# Substitutions in a minibinder against ribosome maturation factor RimM

The target was ribosome maturation factor RimM from Desulfobacterales.

Target sequence: MNRDDPLVLIGKIVGVHGMKGYLKVDAFDAPLGLFNPGRFFLLKRGSGEIQTVTVSDVEPHRNILRLGLEEVSDRTAVEGLVGSELLVKRSEMPEPEPGKWYWCDLIGLSVVQADGAYLGCVENLFETGGNDVLVVKHGDAEILIPVTASIVCDVDLEGKTIRVDLPEGLME

Starting binder sequence: QLGIQYDPIELRKLEKYTKQNIRAEYNQAVREIDADDSLSEAEKEAAKAEEEAEFERAMKEADKEFAKMRPAPARYRYIR

Predicted starting complex, target first:
């Protein structure tokens, strides 16, 4: 993992559109301003090959984006890009809304209980359909902590600490 | 239905998380029963037996649901 300026997934190429080589992009929940013409991304192919690409045009359509890239303009070339990922450096992302965090900002943080007890370090996260869950490791122990307002009391990115108030039943 | 695709590692963690929640609900119910001074000891034992039966039913349902789930093939690791 690149700890200093990690990459954030902002979209995935799921198809092609038109004869001029526009890409159909699933942008997940990425801010639409990231796709303004002139913006730069890293494109990671299935092979693992990474290249810098530049947005020439963007058109939202239903639940996807139609995206033109300066570096690739014909349909045959863009068909080879289906399945590729669009990535941006964390430093180039906007600050998250209050009460929200990028996953990459939470990985590596120390997790402490309300009484000060150290619970471990965030190794990863995963989705559930409701809330995200922190995978917190301390030695061989693994604790799965939901990211909810009632449980996650404070996230201090500068102090690299997450303070939680786990319900008694959860720790038994 | 969650609609989320899980790789095999994530699927095992989701199962662990689901069962952790089922146990936490059971533990909380038992604590509330023990703390209820309006119940006799016989009433507490009957209430706990009902909670244990519900706990066992919920765990069996979780086992059945996770046995149906197929993990997504690993293709790429997403950076988030």
């Amino acid at each position: 993992m690149n700890r200093d300026d990690p990459l954030v997934l902002i979209g995935k190429i799921v198809g092609v559109h038109g004869m001029k080589g526009y890409l159909k992009v699933d942008a997940f929940d990425a801010p639409l301003g990231l796709f303004n013409p002139g913006r730069f991304f890293l494109l990671k192919r299935g092979s693992g090959e990474i290249q810098t690409v530049t947005v020439s045009d963007v058109e939202p359509h239903r639940n996807i984006l139609r995206l033109g890239l300066e570096e690739v303009s014909d349909r045959t070339a863009v068909e080879g890009l289906v399945g590729s990922e669009l990535l941006v450096k964390r430093s180039e992302m906007p600050e998250p809304e209050p009460g929200k965090w990028y996953w990459c900002d939470l990985i590596g943080l120390s997790v402490v209980q309300a009484d000060g007890a150290y619970l471990g370090c965030v190794e990863n996260l995963f989705e559930t359909g409701g809330n995200d869950v922190l995978v917190v490791k301390h030695g061989d122990a693994e604790i799965l902590i939901p990211v909810t307002a009632s449980i996650v009391c404070d996230v201090d990115l500068e102090g690299k600490t997450i303070r939680v108030d786990l319900p008694e039943g959860l720790m038994e | 239905q969650l609609g989320i695709q899980y790789d095999p590692i994530e699927l095992r963690k989701l199962e662990k998380y689901t069962k952790q929640n089922i146990r936490a609900e059971y533990n909380q119910a038992v604590r509330e029963i023990d703390a209820d001074d309006s119940l006799s000891e016989a009433e507490k034992e009957a209430a706990k037996a009902e909670e244990e039966a519900e706990f066992e039913r919920a765990m069996k349902e979780a086992d059945k649901e996770f046995a149906k789930m197929r993990p997504a093939p690993a293709r790429y690791r997403y950076i988030r």

All complex structures were predicted, and effects on binding were computed from them rather than measured.

## Ala24Leu

The first mutant replaced Ala24, in the binder's first helix, with leucine. The starting design had no reliable placement on the target, so the alanine had no assignable contacts. After Ala24Leu, the predicted interface was far more stable, and this mutant became the incumbent.

Leu24 rested against the target's loop residues Pro167, Gly169 and Leu170. The larger hydrophobic side chain probably gave the helix an anchor that a methyl group could not provide.

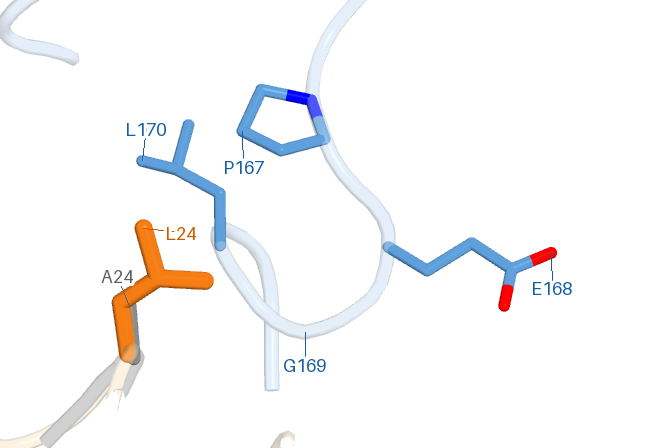
Ala24Leu beside target Pro167, Glu168, Gly169 and Leu170, with the old side chain in gray, the new one in orange and target residues in blue. Only one of the repeated predictions is pictured each time, with dashes for its possible hydrogen bonds; the text follows the consensus of the predictions, so the two can differ.

## Tyr17Leu/Tyr78Phe

This mutant changed two binder tyrosines. Tyr17, in the first helix, lay against target Phe126, Thr128, Val133, Leu144 and Pro146, while Tyr78, in the C-terminal tail, only grazed target Leu9. The modeled complex suggested that Tyr17Leu/Tyr78Phe greatly loosened binding relative to the incumbent, which was kept.

The binder no longer had a dependable position. Leucine may have been too small for the broad patch under the Tyr17 ring, although neither substitution was tested alone.

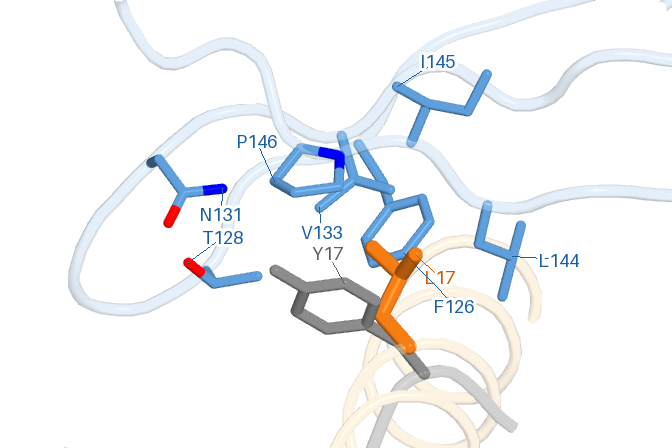
Tyr17Leu, overlaid on the incumbent's pose, among target residues including Phe126, Thr128, Val133, Leu144 and Pro146.

## Gln20Tyr/Arg77His

Before this pair of substitutions, binder Gln20 hydrogen-bonded to the backbone of target Leu144 and touched Leu170, while binder Arg77 had no consistent partner. The Gln20Tyr/Arg77His mutant was predicted to lose a great deal of affinity and was dropped.

No trustworthy arrangement of the complex emerged. A bulky tyrosine probably could not reproduce the glutamine's backbone hydrogen bond, but a contribution from His77 could not be excluded.

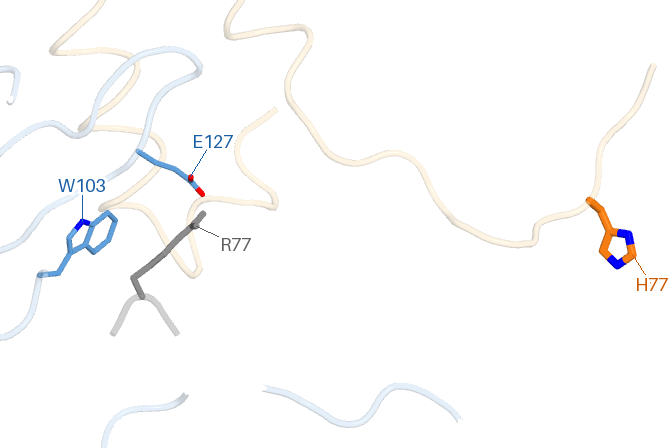
Arg77His, overlaid on the incumbent's pose, with target Trp103 and Glu127.

## Arg31Tyr

Binder Arg31, farther along the first helix, leaned on target Glu168 and formed salt bridges with Glu168 and Glu172. When Arg31Tyr was evaluated, the mutant was predicted to bind far more weakly than the incumbent, which stayed.

Its placement on the target was uncertain. Neutral tyrosine cannot form salt bridges, so the helix had likely lost an electrostatic tether to this acidic loop.

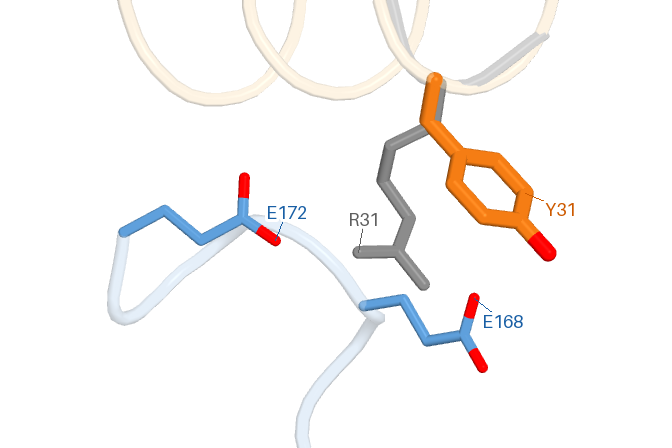
Arg31Tyr, overlaid on the incumbent's pose, with target Glu168 and Glu172.

## Leu14Val/Arg31Leu

This mutant shortened binder Leu14, which contacted target Phe126, and put leucine in place of Arg31, the partner of target Glu168 and Glu172. In the prediction, Leu14Val/Arg31Leu appeared to impair binding severely, and it was not carried forward.

The model could not settle on a binding mode. Removing the arginine's charge may have been enough, given Arg31Tyr, so the effect of Val14 remained unknown.

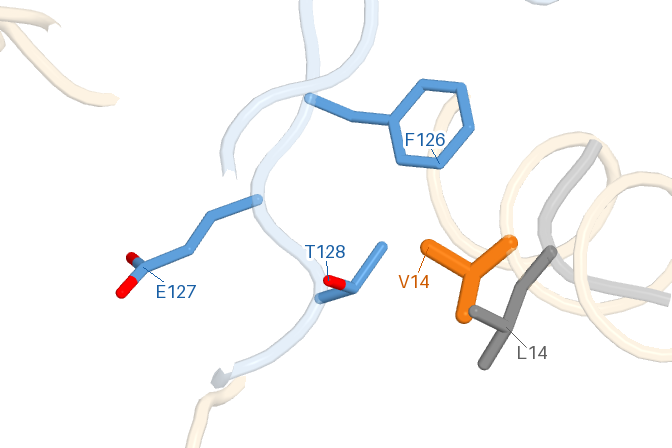
Leu14Val with target Phe126, Glu127 and Thr128.

## Asn27Tyr

Tyrosine replaced binder Asn27, a helix residue that hydrogen-bonded to the backbone of target Gly169 and lay against Gly169 and Glu172. The modeled interface after Asn27Tyr was plausibly less stable, and the incumbent was retained.

Tyr27 touched target Glu168 and Gly169 and hydrogen-bonded to Glu168, but the bond to Gly169 was gone. Elsewhere, binder Leu24 lost target Leu170, binder Lys13 shifted its packing from target Glu142 to Val135, and binder Lys16 gained a hydrogen bond to the Glu142 backbone. The ring may have nudged the helix out of its better fit.

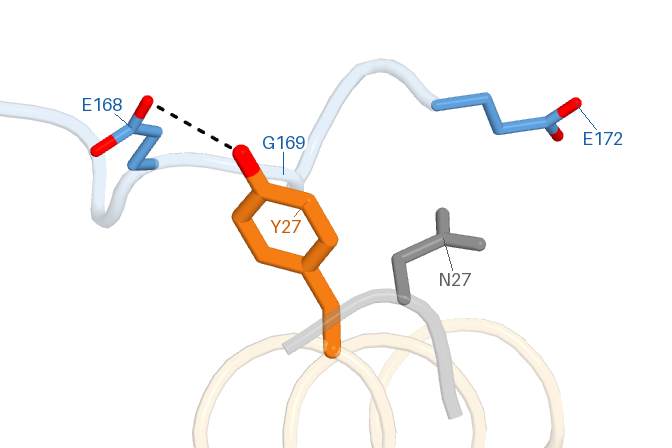
Asn27Tyr with target Glu168, Gly169 and Glu172.

## Ile79Gly

This substitution removed the side chain of binder Ile79, a tail residue that sat against target Val8, Ile10 and Ala30. The modeled complex suggested that Ile79Gly tightened binding, and the mutant became the incumbent.

Gly79 made no lasting contact, and binder Arg80 lost its salt bridge to target Asp29. These losses did not explain the gain, though glycine's flexibility may have let the tail lie with less strain.

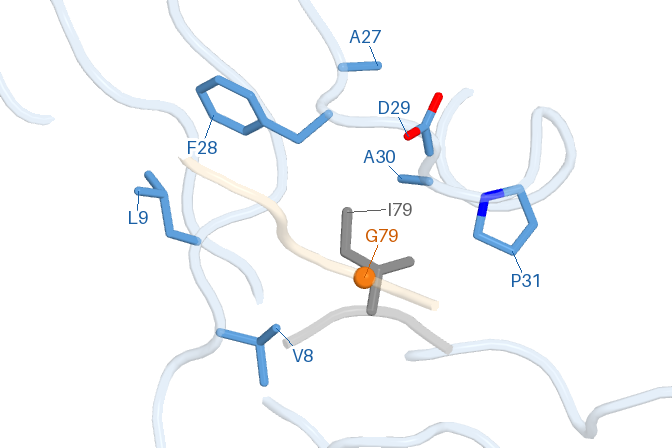
Ile79Gly with target residues including Val8, Leu9, Phe28, Asp29 and Ala30.

## Gln28Ser/Arg31Ile

Both binder residues replaced here engaged target Glu168: Gln28 hydrogen-bonded to its backbone, and Arg31 lay against it in a salt bridge. The Gln28Ser/Arg31Ile mutant lost much of its predicted affinity and was set aside.

The binder could not be placed with confidence. Serine was probably too short for the hydrogen bond, and isoleucine offered no charge. Their effects were not separated, but every mutant lacking Arg31 had fared similarly.

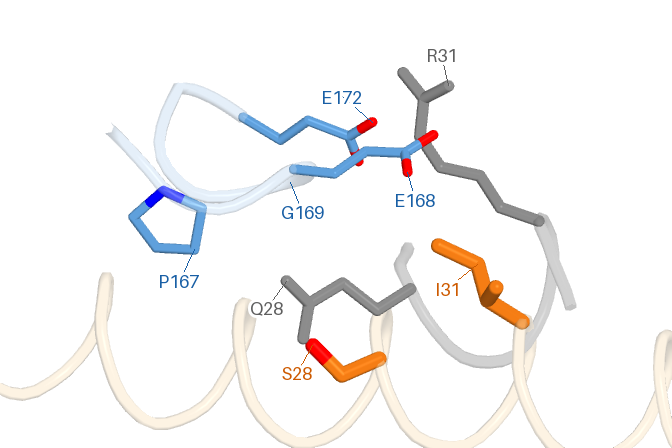
Gln28Ser/Arg31Ile with target Pro167, Glu168, Gly169 and Glu172.

## Ile4Met

Binder Ile4, in the N-terminal loop, nestled against target Glu127 and Thr128. On evaluation, the Ile4Met mutant was expected to bind far more weakly than the incumbent, so isoleucine stayed.

No reliable complex was available to explain so large an effect from a conservative change. The site may have preferred a compact, branched side chain to a long, flexible one.

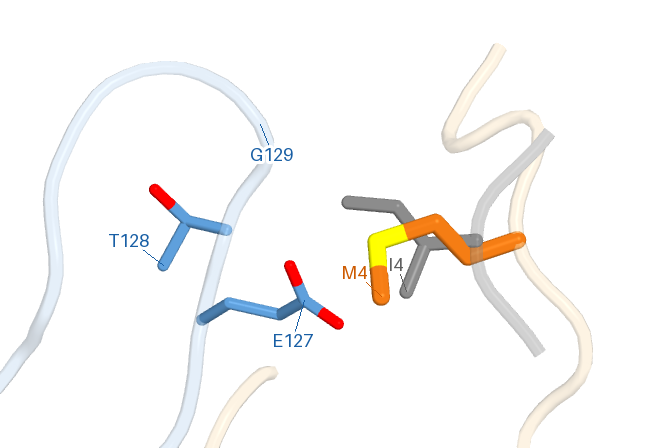
Ile4Met, overlaid on the incumbent's pose, with target Glu127, Thr128 and Gly129.

## Tyr76Arg

Arginine replaced Tyr76, which held the binder's tail against target Leu9 and Phe28. Tyr76Arg appeared to impair modeled binding greatly, and the incumbent stood.

Arg76 still reached Leu9 but no longer touched Phe28, while binder Arg75 gained a salt bridge to target Asp26. A charged side chain probably suited this hydrophobic patch poorly, and the new ion pair evidently did not compensate.

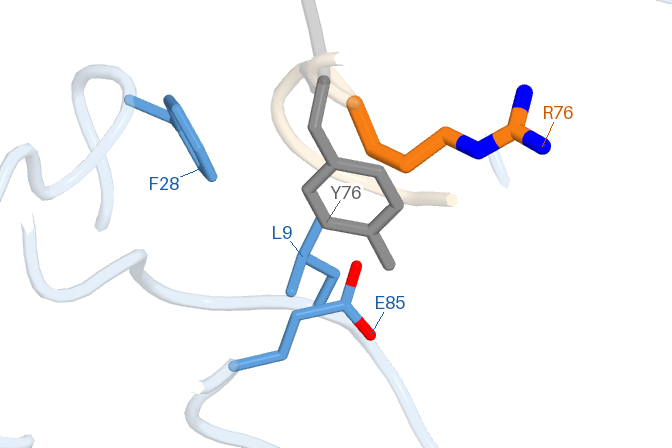
Tyr76Arg with target Leu9, Phe28 and Glu85.

## Lys13Phe

Phenylalanine replaced binder Lys13, a helix residue that touched target Phe126 and Glu142, formed a salt bridge with the latter, and sat near the like charge of target Lys137. After Lys13Phe, the predicted interface was plausibly more stable, and the mutant became the incumbent.

Phe13 lay across the target's strand residues Asn124, Phe126 and Val135. Covering this largely nonpolar surface and relieving charge repulsion likely outweighed the lost salt bridge. The gain also came despite binder Leu14 losing target Thr128 and binder Tyr17 losing a hydrogen bond to target Asn131.

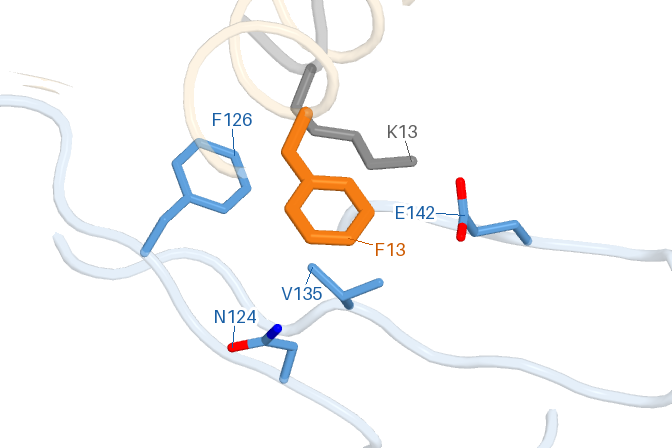
Lys13Phe with target Asn124, Phe126, Val135 and Glu142.

## Ile4Lys

Binder Ile4, still against target Glu127 and Thr128, was changed to lysine. The modeled complex suggested that Ile4Lys loosened binding relative to the incumbent, and it was not kept.

Lys4 found no regular partner, and binder Tyr6 lost its hydrogen bond to the backbone of target Glu127, although binder Leu14 regained target Thr128. Together with Ile4Met, this implied that isoleucine's shape helped seat the N-terminal loop.

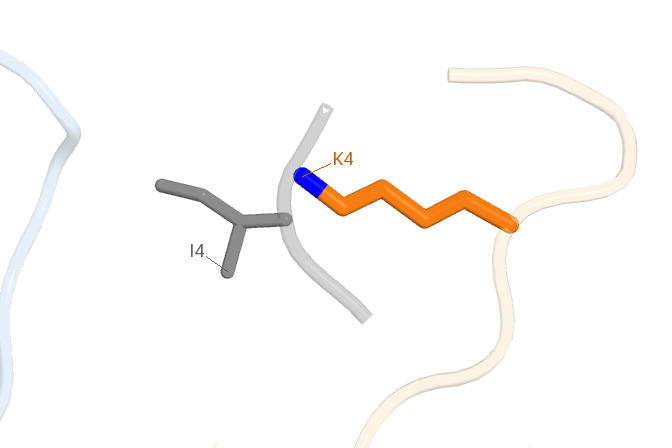
Ile4Lys, with the incumbent overlaid on the mutant's pose and no target residue near enough to be drawn.

## Glu10Thr/Gln20Arg

This mutant altered binder Glu10, which only brushed target Phe126, and Gln20, which hydrogen-bonded to the target's Leu144 backbone and contacted Leu144 and Leu170. The Glu10Thr/Gln20Arg mutant suffered a large loss of predicted affinity and was discarded.

The binder's position became unresolved. As with tyrosine, arginine may have been unable to stand in for the glutamine amide beside these leucines. Both Gln20 substitutions had a companion, however, so that reading stayed tentative.

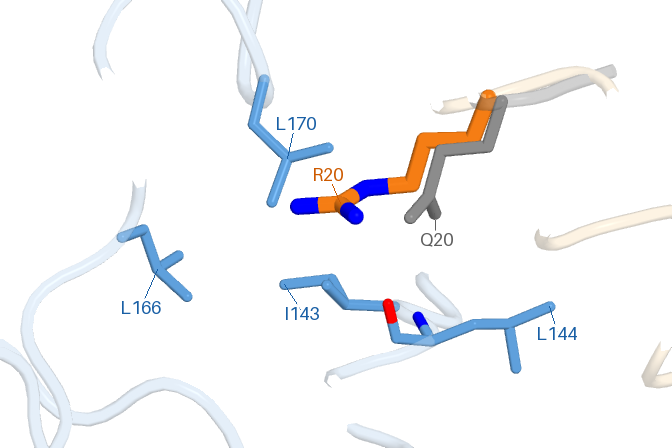
Gln20Arg, overlaid on the incumbent's pose, with target Ile143, Leu144, Leu166 and Leu170.

## Pro8Ala/Tyr76Pro

This mutant removed one binder proline and introduced another. Pro8, in the first helix, had no persistent target contact, and Tyr76 by now only skimmed target Glu85. Pro8Ala/Tyr76Pro appeared to improve predicted binding, and both substitutions were carried forward.

Ala8 remained unengaged, whereas Pro76 settled against target Leu9 and Phe28. Binder Arg75 gained salt bridges to target Asp26 and Asp29, and binder Tyr78 made a main-chain hydrogen bond with the backbone of target Cys104. A rigid, nonpolar proline may have organized the tail, and alanine may have steadied the helix; neither could be credited alone.

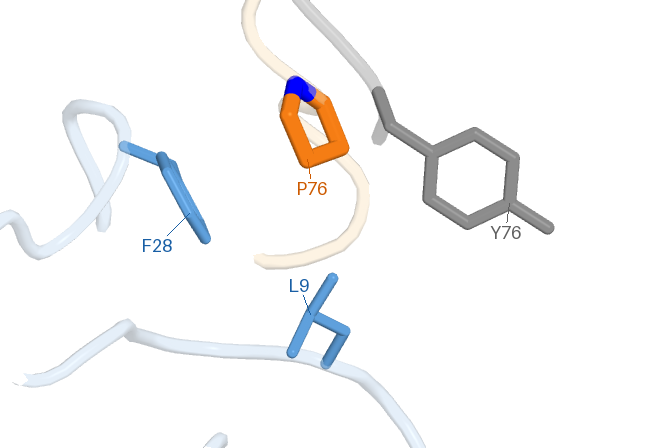
Tyr76Pro, with the previous incumbent overlaid on the mutant's pose, beside target Leu9 and Phe28.

## Tyr78Gln

Glutamine replaced binder Tyr78, whose backbone was hydrogen-bonded to that of target Cys104. The modeled interface after Tyr78Gln was plausibly about as stable as before, and the incumbent was kept.

Gln78 instead hydrogen-bonded to the backbone of target Leu9. One polar contact seemed to offset the other, suggesting that the ring contributed little here.

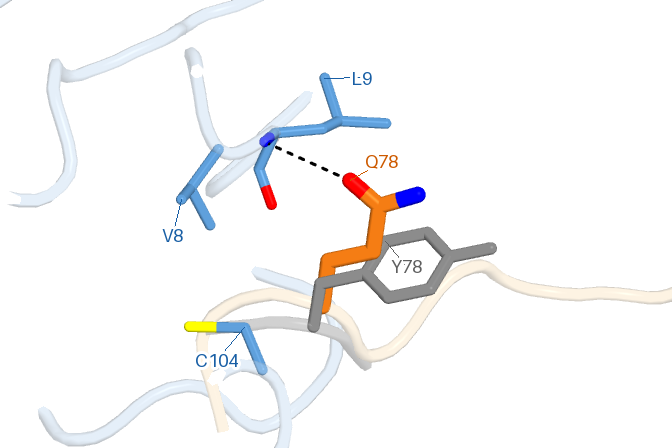
Tyr78Gln with target Val8, Leu9 and Cys104.

## Pro8Ala/Lys13Phe/Ala24Leu/Tyr76Pro/Ile79Gly

The best design overall combined these five substitutions. It had a confidently modeled interface and was predicted to bind far better than the starting design.

Final binder sequence: QLGIQYDAIELRFLEKYTKQNIRLEYNQAVREIDADDSLSEAEKEAAKAEEEAEFERAMKEADKEFAKMRPAPARPRYGR

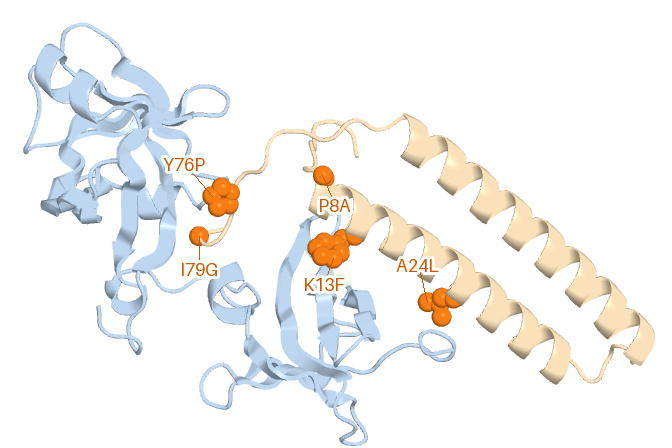
The whole final complex, with the target in pale blue, the binder in pale orange and side chains that differ from the start as orange spheres.

The predictions favored a binder helix with large hydrophobic anchors: Phe13 and Leu14 around target Phe126, Tyr17 across the patch from Phe126 to Pro146, and Leu24 against Pro167, Gly169 and Leu170. They also favored keeping the amides of binder Gln20, Asn27 and Gln28, which bonded to the target backbone, though only Asn27 was tested alone. Position 31 called for a positive charge facing target Glu168 and Glu172.

Outside the helix, the models preferred branched Ile4 beside target Glu127 and Thr128, an uncharged residue such as Pro76 on target Leu9 and Phe28, and glycine over isoleucine at position 79. Binder Arg75, Arg77 and Arg80 paired with target carboxylates, while position 78 tolerated glutamine. The predictions argued against removing Arg31, placing a bulky ring at position 27, using methionine or lysine at position 4, or putting arginine at position 76.